Designing a minibinder for a Bacillota conjugal transfer protein

The binder covers an exposed strand on a conjugal transfer protein from Bacillota, together with the turn leading into that strand and a neighbouring loop. All structures and binding outcomes here are computed, and none has been measured.

Target sequence: MTKTASNGTVDSDTVQEVTEFLETFFTFYPTAPDKELAYYVKDNALPPIRRNYIFSELINPVFQKSGHQLQVWISVKYRDETTKGEQISQYVLTLEKDMNWMIVQ

Starting binder, 83 residues: MIELIKEVVKENLERYPASELSFVDDLGRYFYVSILKYPDGRYDLYMRLYNPITNKRKVYEVYDVSKEEAIKAVYSNLDEVFN

Here is the predicted structure of the unmutated complex.
Amino acid sequence: MTKTASNGTVDSDTVQEVTEFLETFFTFYPTAPDKELAYYVKDNALPPIRRNYIFSELINPVFQKSGHQLQVWISVKYRDETTKGEQISQYVLTLEKDMNWMIVQ
Amino acid sequence: MIELIKEVVKENLERYPASELSFVDDLGRYFYVSILKYPDGRYDLYMRLYNPITNKRKVYEVYDVSKEEAIKAVYSNLDEVFN
């Protein structure tokens, strides 16, 4: 079950656009080389994982607009192909959109 | 496999404000851990372990512990139940 809006000031199109961005990013993030991460993450705002994780889903996203930035509280579910384990980890992110969305914190 | 599980749990404990992990290995041994990291660097842990080979089961929880105590609890309970 996916939240679509949480703080009243973030419109549904933005929520959908950011959700799609984050789903794409988290699919890619666990194994992405540094060169590819740099297109999505500014100045190492998120350290690389470098584990064979398979993205499963975003859980309970909460969005809050702060000026030209967007704060996101979200849990991410992974399957770990090496340990066969499952993992749900909380992220607190700051996003900006210049031409494209980027994680800046 | 136990050593890799320890490594992944330690990384999650250090990296995230909250994590839940579960593992089932080829022998059917089960480990679940819930980790909550507070802003002051203290931890709450809840663990559930099961070894179907020895039929050992354990539920273990600690609250308001240091990082080192949290890691030690994970490692010792894994060693106790999985070995």

The binder's first strand pairs with the target's strand through backbone hydrogen bonds, while its first helix reaches the turn and loop. Each trial mutates the template, meaning the best binder so far, and is compared with it.

Trial 1. What happens with alanine in place of Leu4, in the first helix? Result: The mutation is predicted to be neutral, and the template stays. Leucine rests against the target's Thr82 and Thr83, which the shorter alanine hardly reaches, so this packing seems to contribute little.

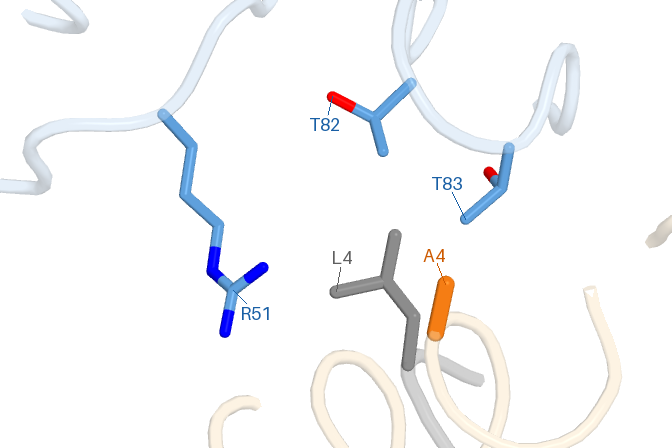
Alanine (orange) in place of Leu4 (gray), with the target's Arg51, Thr82 and Thr83 in blue. Here and below, any dashes link polar atoms that lie close in one sampled model; the discussion ignores those that don't recur across predictions.

Trial 2. What about leucine in place of Glu20 in the first strand, asparagine in place of Asp40 in a loop, and threonine in place of Leu49 in the third strand? Result: Computed binding goes up, and all three enter the template. Leu20 keeps the backbone hydrogen bond to the target's Ile88 and adds packing against it. The binder's Ile5 now meets the target's Thr83, and its Ser19 hydrogen-bonds to the target's Ser89. Positions 40 and 49 make no lasting target contact before or after. Pairing two hydrophobic side chains plausibly helps, but no mutation is tested alone.

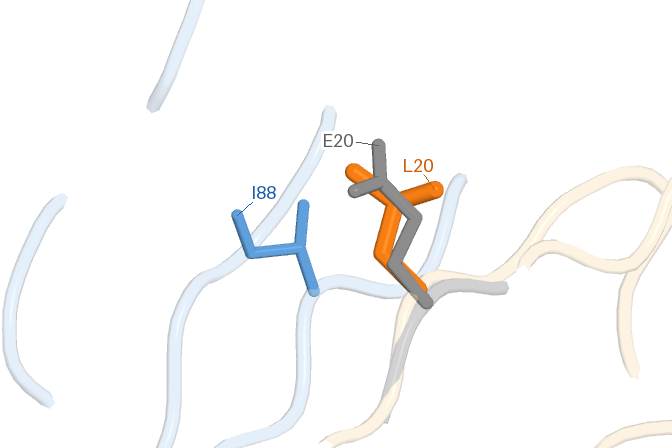
Leucine in place of Glu20, beside the target's Ile88.

Trial 3. How does methionine in place of Leu4 fare? Result: It is predicted to bind far worse, and the template stands. Leu4 now only grazes the target's Thr82 and Thr83, yet methionine leaves the binder without a reliable placement. Perhaps a longer side chain lacks room.

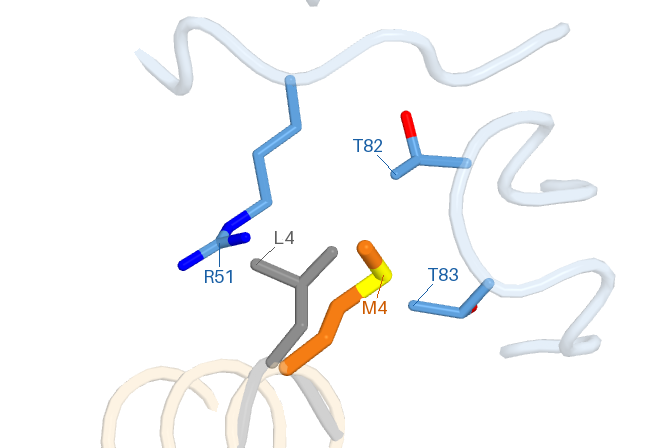
Methionine in place of Leu4, overlaid on the template's pose, with the target's Arg51, Thr82 and Thr83.

Trial 4. And phenylalanine in place of Leu4? Result: Computed binding goes down sharply, so leucine stays. Light contact with the target's two threonines gives way to an uncertain binding mode. Since alanine is tolerated in the starting design, size or shape is the likely problem.

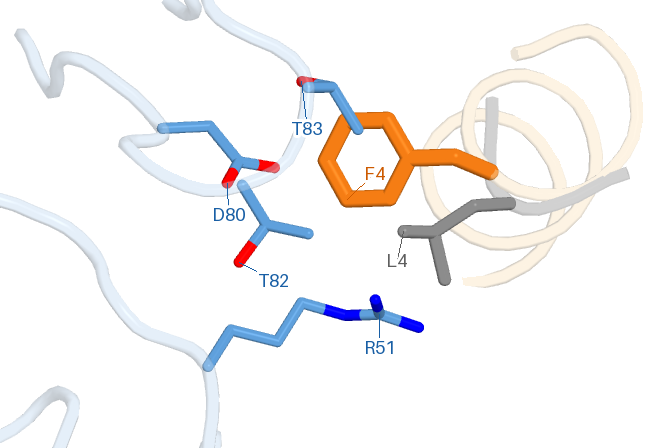
Phenylalanine in place of Leu4, overlaid on the template's pose, with the target's Arg51, Asp80, Thr82 and Thr83.

Trial 5. What follows from leucine in place of Tyr38 in the second strand, lysine in place of Ile53 in a loop, and proline in place of Glu61 in the fourth strand? Result: The set is predicted to be strongly deleterious and is dropped. None of these positions holds a target contact before or after, but the binder shifts. Proline lacks the backbone amide hydrogen used in strand pairing and might disturb the fold, though its effect is not isolated.

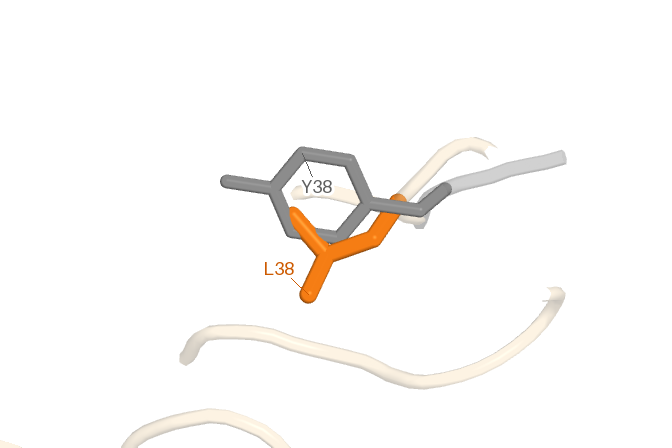
Leucine in place of Tyr38, with the old binder overlaid on the new pose and no target residue close enough to draw.

Trial 6. What does aspartate in place of Val8 do in the first helix? Result: It is predicted to impair binding greatly, and valine stays. Valine brushes the target's Arg51, Tyr53, Asp80 and Gln87, whereas the variant finds no convincing fit. Partly burying a negative charge near the target's Asp80 may be costly.

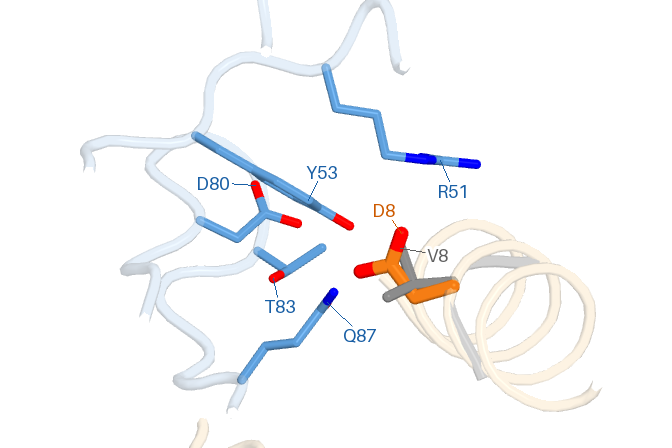
Aspartate in place of Val8, overlaid on the template's pose, with the target's Arg51, Tyr53, Asp80, Thr83 and Gln87.

Trial 7. How about methionine in place of Leu13, further along that helix? Result: The variant is predicted to bind better and becomes the template. Neither side chain engages the target consistently, and the binder's Ser19 loses its hydrogen bond to the target's Ser89. The contacts do not explain the gain.

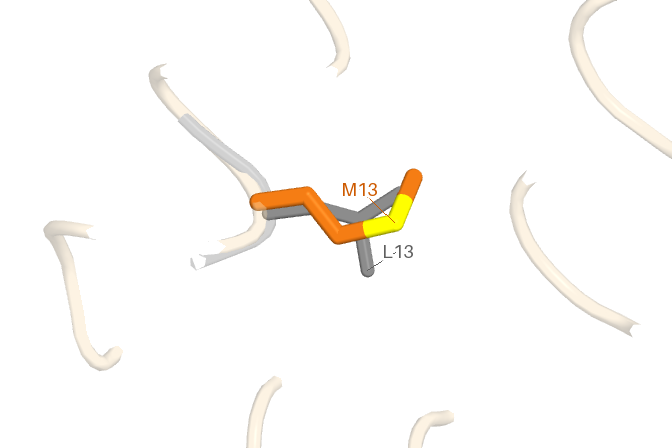
Methionine in place of Leu13, with no target residue close enough to draw.

Trial 8. What comes of glycine in place of Ser19, in the first strand? Result: Computed binding goes down steeply, and serine is retained. Serine only skims the target's Ile88 and Ser89, yet with glycine the complex becomes uncertain. Glycine's flexibility may loosen a strand that needs to line up with the target's.

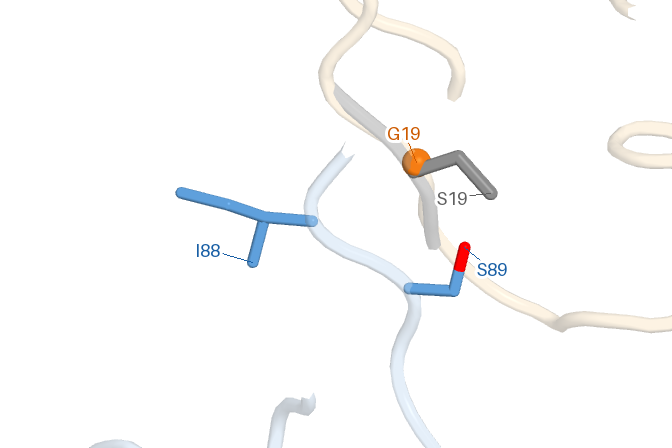
Glycine in place of Ser19, overlaid on the template's pose, with the target's Ile88 and Ser89.

Trial 9. Next door, what about tyrosine in place of Leu20? Result: Computed binding is about unchanged, so leucine remains. Tyrosine preserves both the backbone hydrogen bond and the packing with the target's Ile88, suggesting that a ring serves as well here. Added packing, from the binder's Leu4 to the target's Thr82 and Thr83 and from the binder's Arg15 to the target's Pro47, brings no evident benefit.

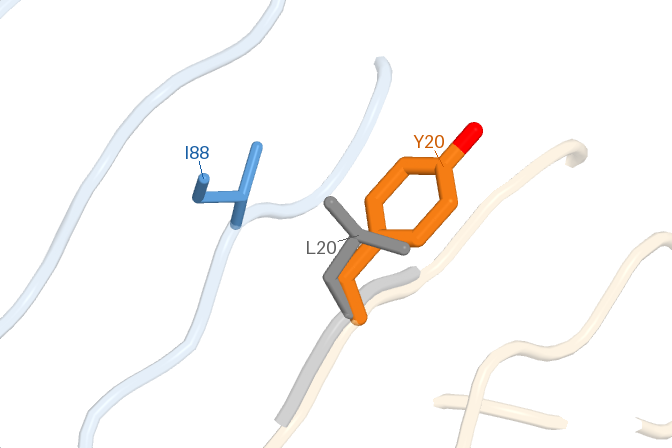
Tyrosine in place of Leu20, beside the target's Ile88.

Trial 10. What does tryptophan in place of Phe23 do in the same strand? Result: It is predicted to be beneficial and joins the template. Tryptophan lies against the target's Thr83 and Gly85, as phenylalanine does, and adds a hydrogen bond to that threonine. The binder's Ser19 also regains its bond to the target's Ser89. A broad ring carrying a hydrogen-bond donor appears to suit this partly polar turn.

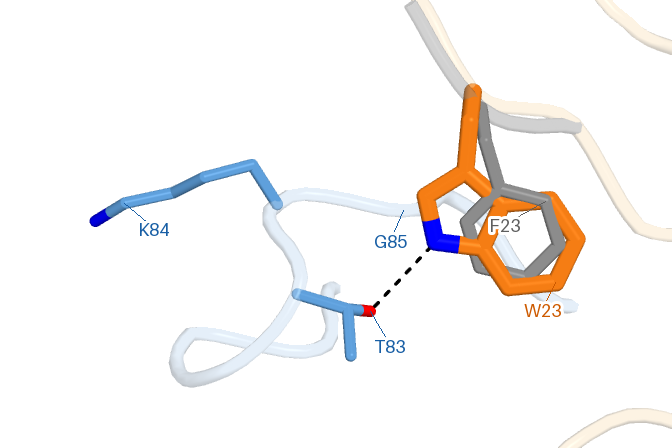
Tryptophan in place of Phe23, with the target's Thr83, Lys84 and Gly85.

Trial 11. How does tryptophan in place of Val8 fare in the first helix? Result: It is predicted to bind far worse and is discarded. Valine now nestles against the target's Arg51, while the variant cannot be placed reliably. Together with the aspartate trial, this suggests a confined site suited to a small nonpolar residue.

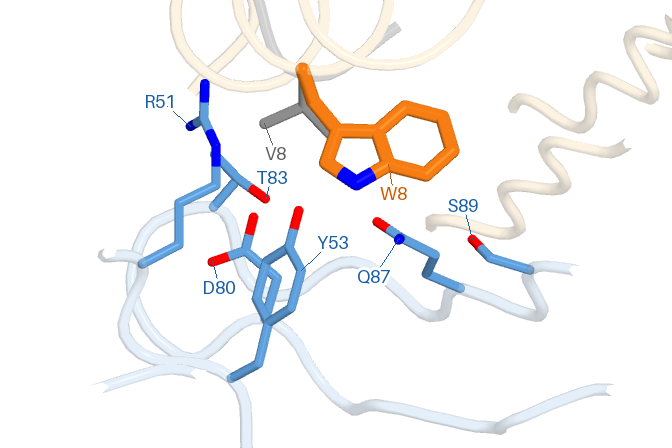
Tryptophan in place of Val8, overlaid on the template's pose, with target residues including Arg51, Tyr53, Asp80 and Gln87.

Trial 12. What happens with glutamine in place of Pro17, valine in place of Ala18 and phenylalanine in place of Trp23, in and just before the first strand? Result: Together they are predicted to impair binding severely, and none is kept. In the template, Pro17 and Ala18 sit against the target's Gln90, Ala18 bonds to its backbone, and Trp23 bonds to the target's Thr83. The variant has no dependable pose. Earlier templates dock with Phe23, so suspicion falls mainly on the other two mutations.

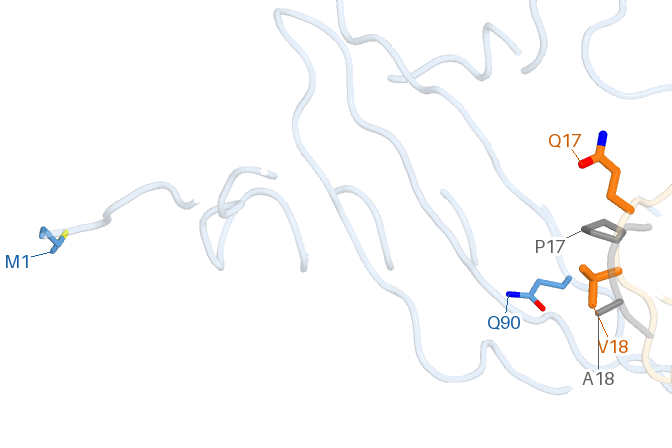
Valine in place of Ala18 and glutamine in place of Pro17, with the target's Met1 and Gln90.

Trial 13. What about threonine in place of Ile5 and valine in place of Glu11, both in the first helix, with histidine in place of Ala18? Result: Computed binding goes down greatly, and the template is unchanged. These positions supply, respectively, packing on the target's Thr83, a salt bridge to its Arg51 and pairing with its Gln90. No trustworthy complex emerges. Lost packing, lost charge pairing or crowding could each contribute.

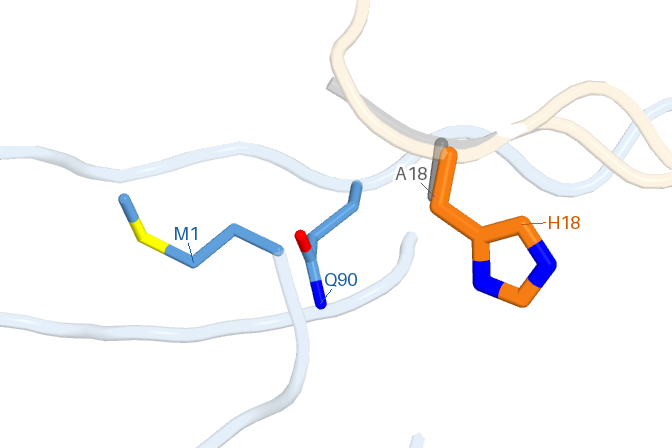
Histidine in place of Ala18, overlaid on the template's pose, with the target's Met1 and Gln90.

Trial 14. What is the effect of phenylalanine in place of Asn12, in the first helix? Result: It is predicted to be highly deleterious, so asparagine stays. Asparagine hydrogen-bonds to the target's Gln87 and Ser89, whereas the variant's placement is unresolved. Phenylalanine cannot reproduce the amide's bonds and probably crowds this polar patch.

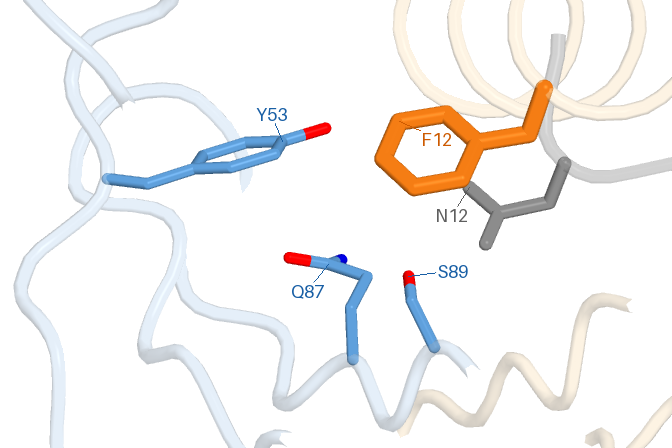
Phenylalanine in place of Asn12, with the target's Tyr53, Gln87 and Ser89.

Trial 15. And valine in place of Arg15, at that helix's end? Result: The variant is predicted to bind worse, and arginine remains. Arginine hydrogen-bonds to the target's Tyr29 and the backbone of its Pro47 and Pro48, and leans on its Ile49. Valine holds none of these contacts, presumably because it lacks both the reach and the donor groups.

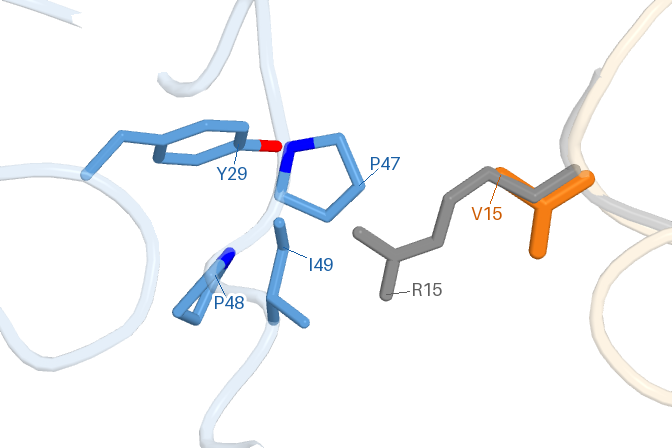
Valine in place of Arg15, with the target's Tyr29, Pro47, Pro48 and Ile49.

Trial 16. What does valine in place of Leu21 do in the first strand? Result: Computed binding goes down sharply, and leucine is kept. Leucine presses against the target's Gln87, while valine scarcely reaches that residue or its neighbour Glu86. The binder's Ile5, Asn12 and Arg15 also lose contacts with the target's Thr83, Ser89 and Ile49, respectively, so leucine may help seat the helix.

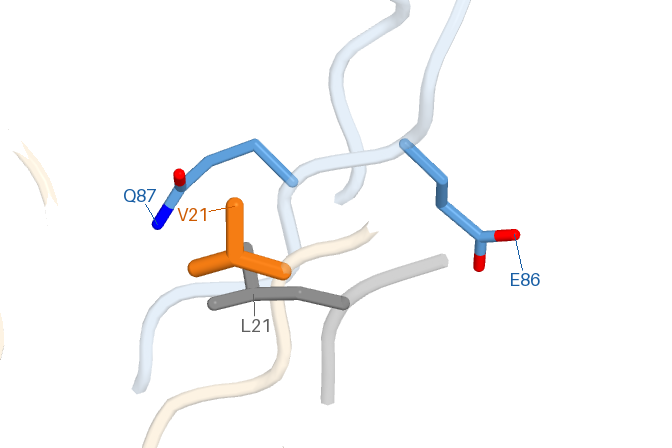
Valine in place of Leu21, with the target's Glu86 and Gln87.

The best design overall is the template from trial 10, predicted to bind far better than the start, with a confidently modelled interface. It carries methionine in place of Leu13, leucine in place of Glu20, tryptophan in place of Phe23, asparagine in place of Asp40 and threonine in place of Leu49.

Final binder: MIELIKEVVKENMERYPASLLSWVDDLGRYFYVSILKYPNGRYDLYMRTYNPITNKRKVYEVYDVSKEEAIKAVYSNLDEVFN

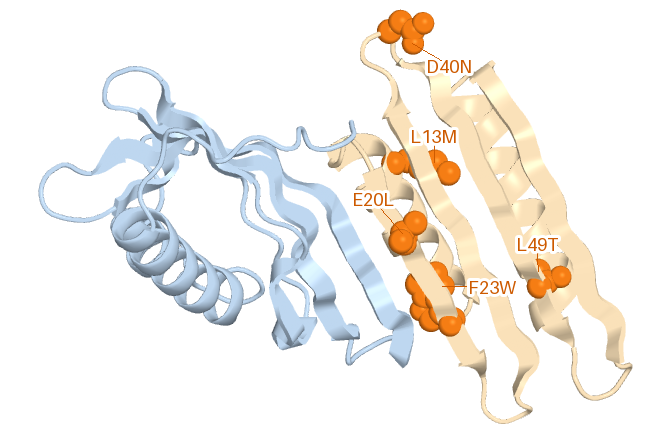
The final complex, with the target pale blue, the binder pale orange and side chains that differ from the start as orange spheres.

What, then, does this target want? The predictions favor a binder strand whose positions 18, 20 and 22 pair with the backbone of the target's Gln90, Ile88 and Glu86. Along the binder, they favor leucine or tyrosine at 20, leucine at 21 and tryptophan at 23, with Pro17, Ala18 and Ser19 retained. In its helix, they favor small, nonpolar Val8, hydrogen-bonding Asn12 and long, donor-rich Arg15, plus Met13 for reasons the contacts leave open. Hydrophobic Ile5 and acidic Glu11 also carry contacts, though neither is tested alone. The predictions argue against methionine or phenylalanine at 4, aspartate or tryptophan at 8, nonpolar replacements at 12 and 15, glycine at 19 and a shorter side chain at 21.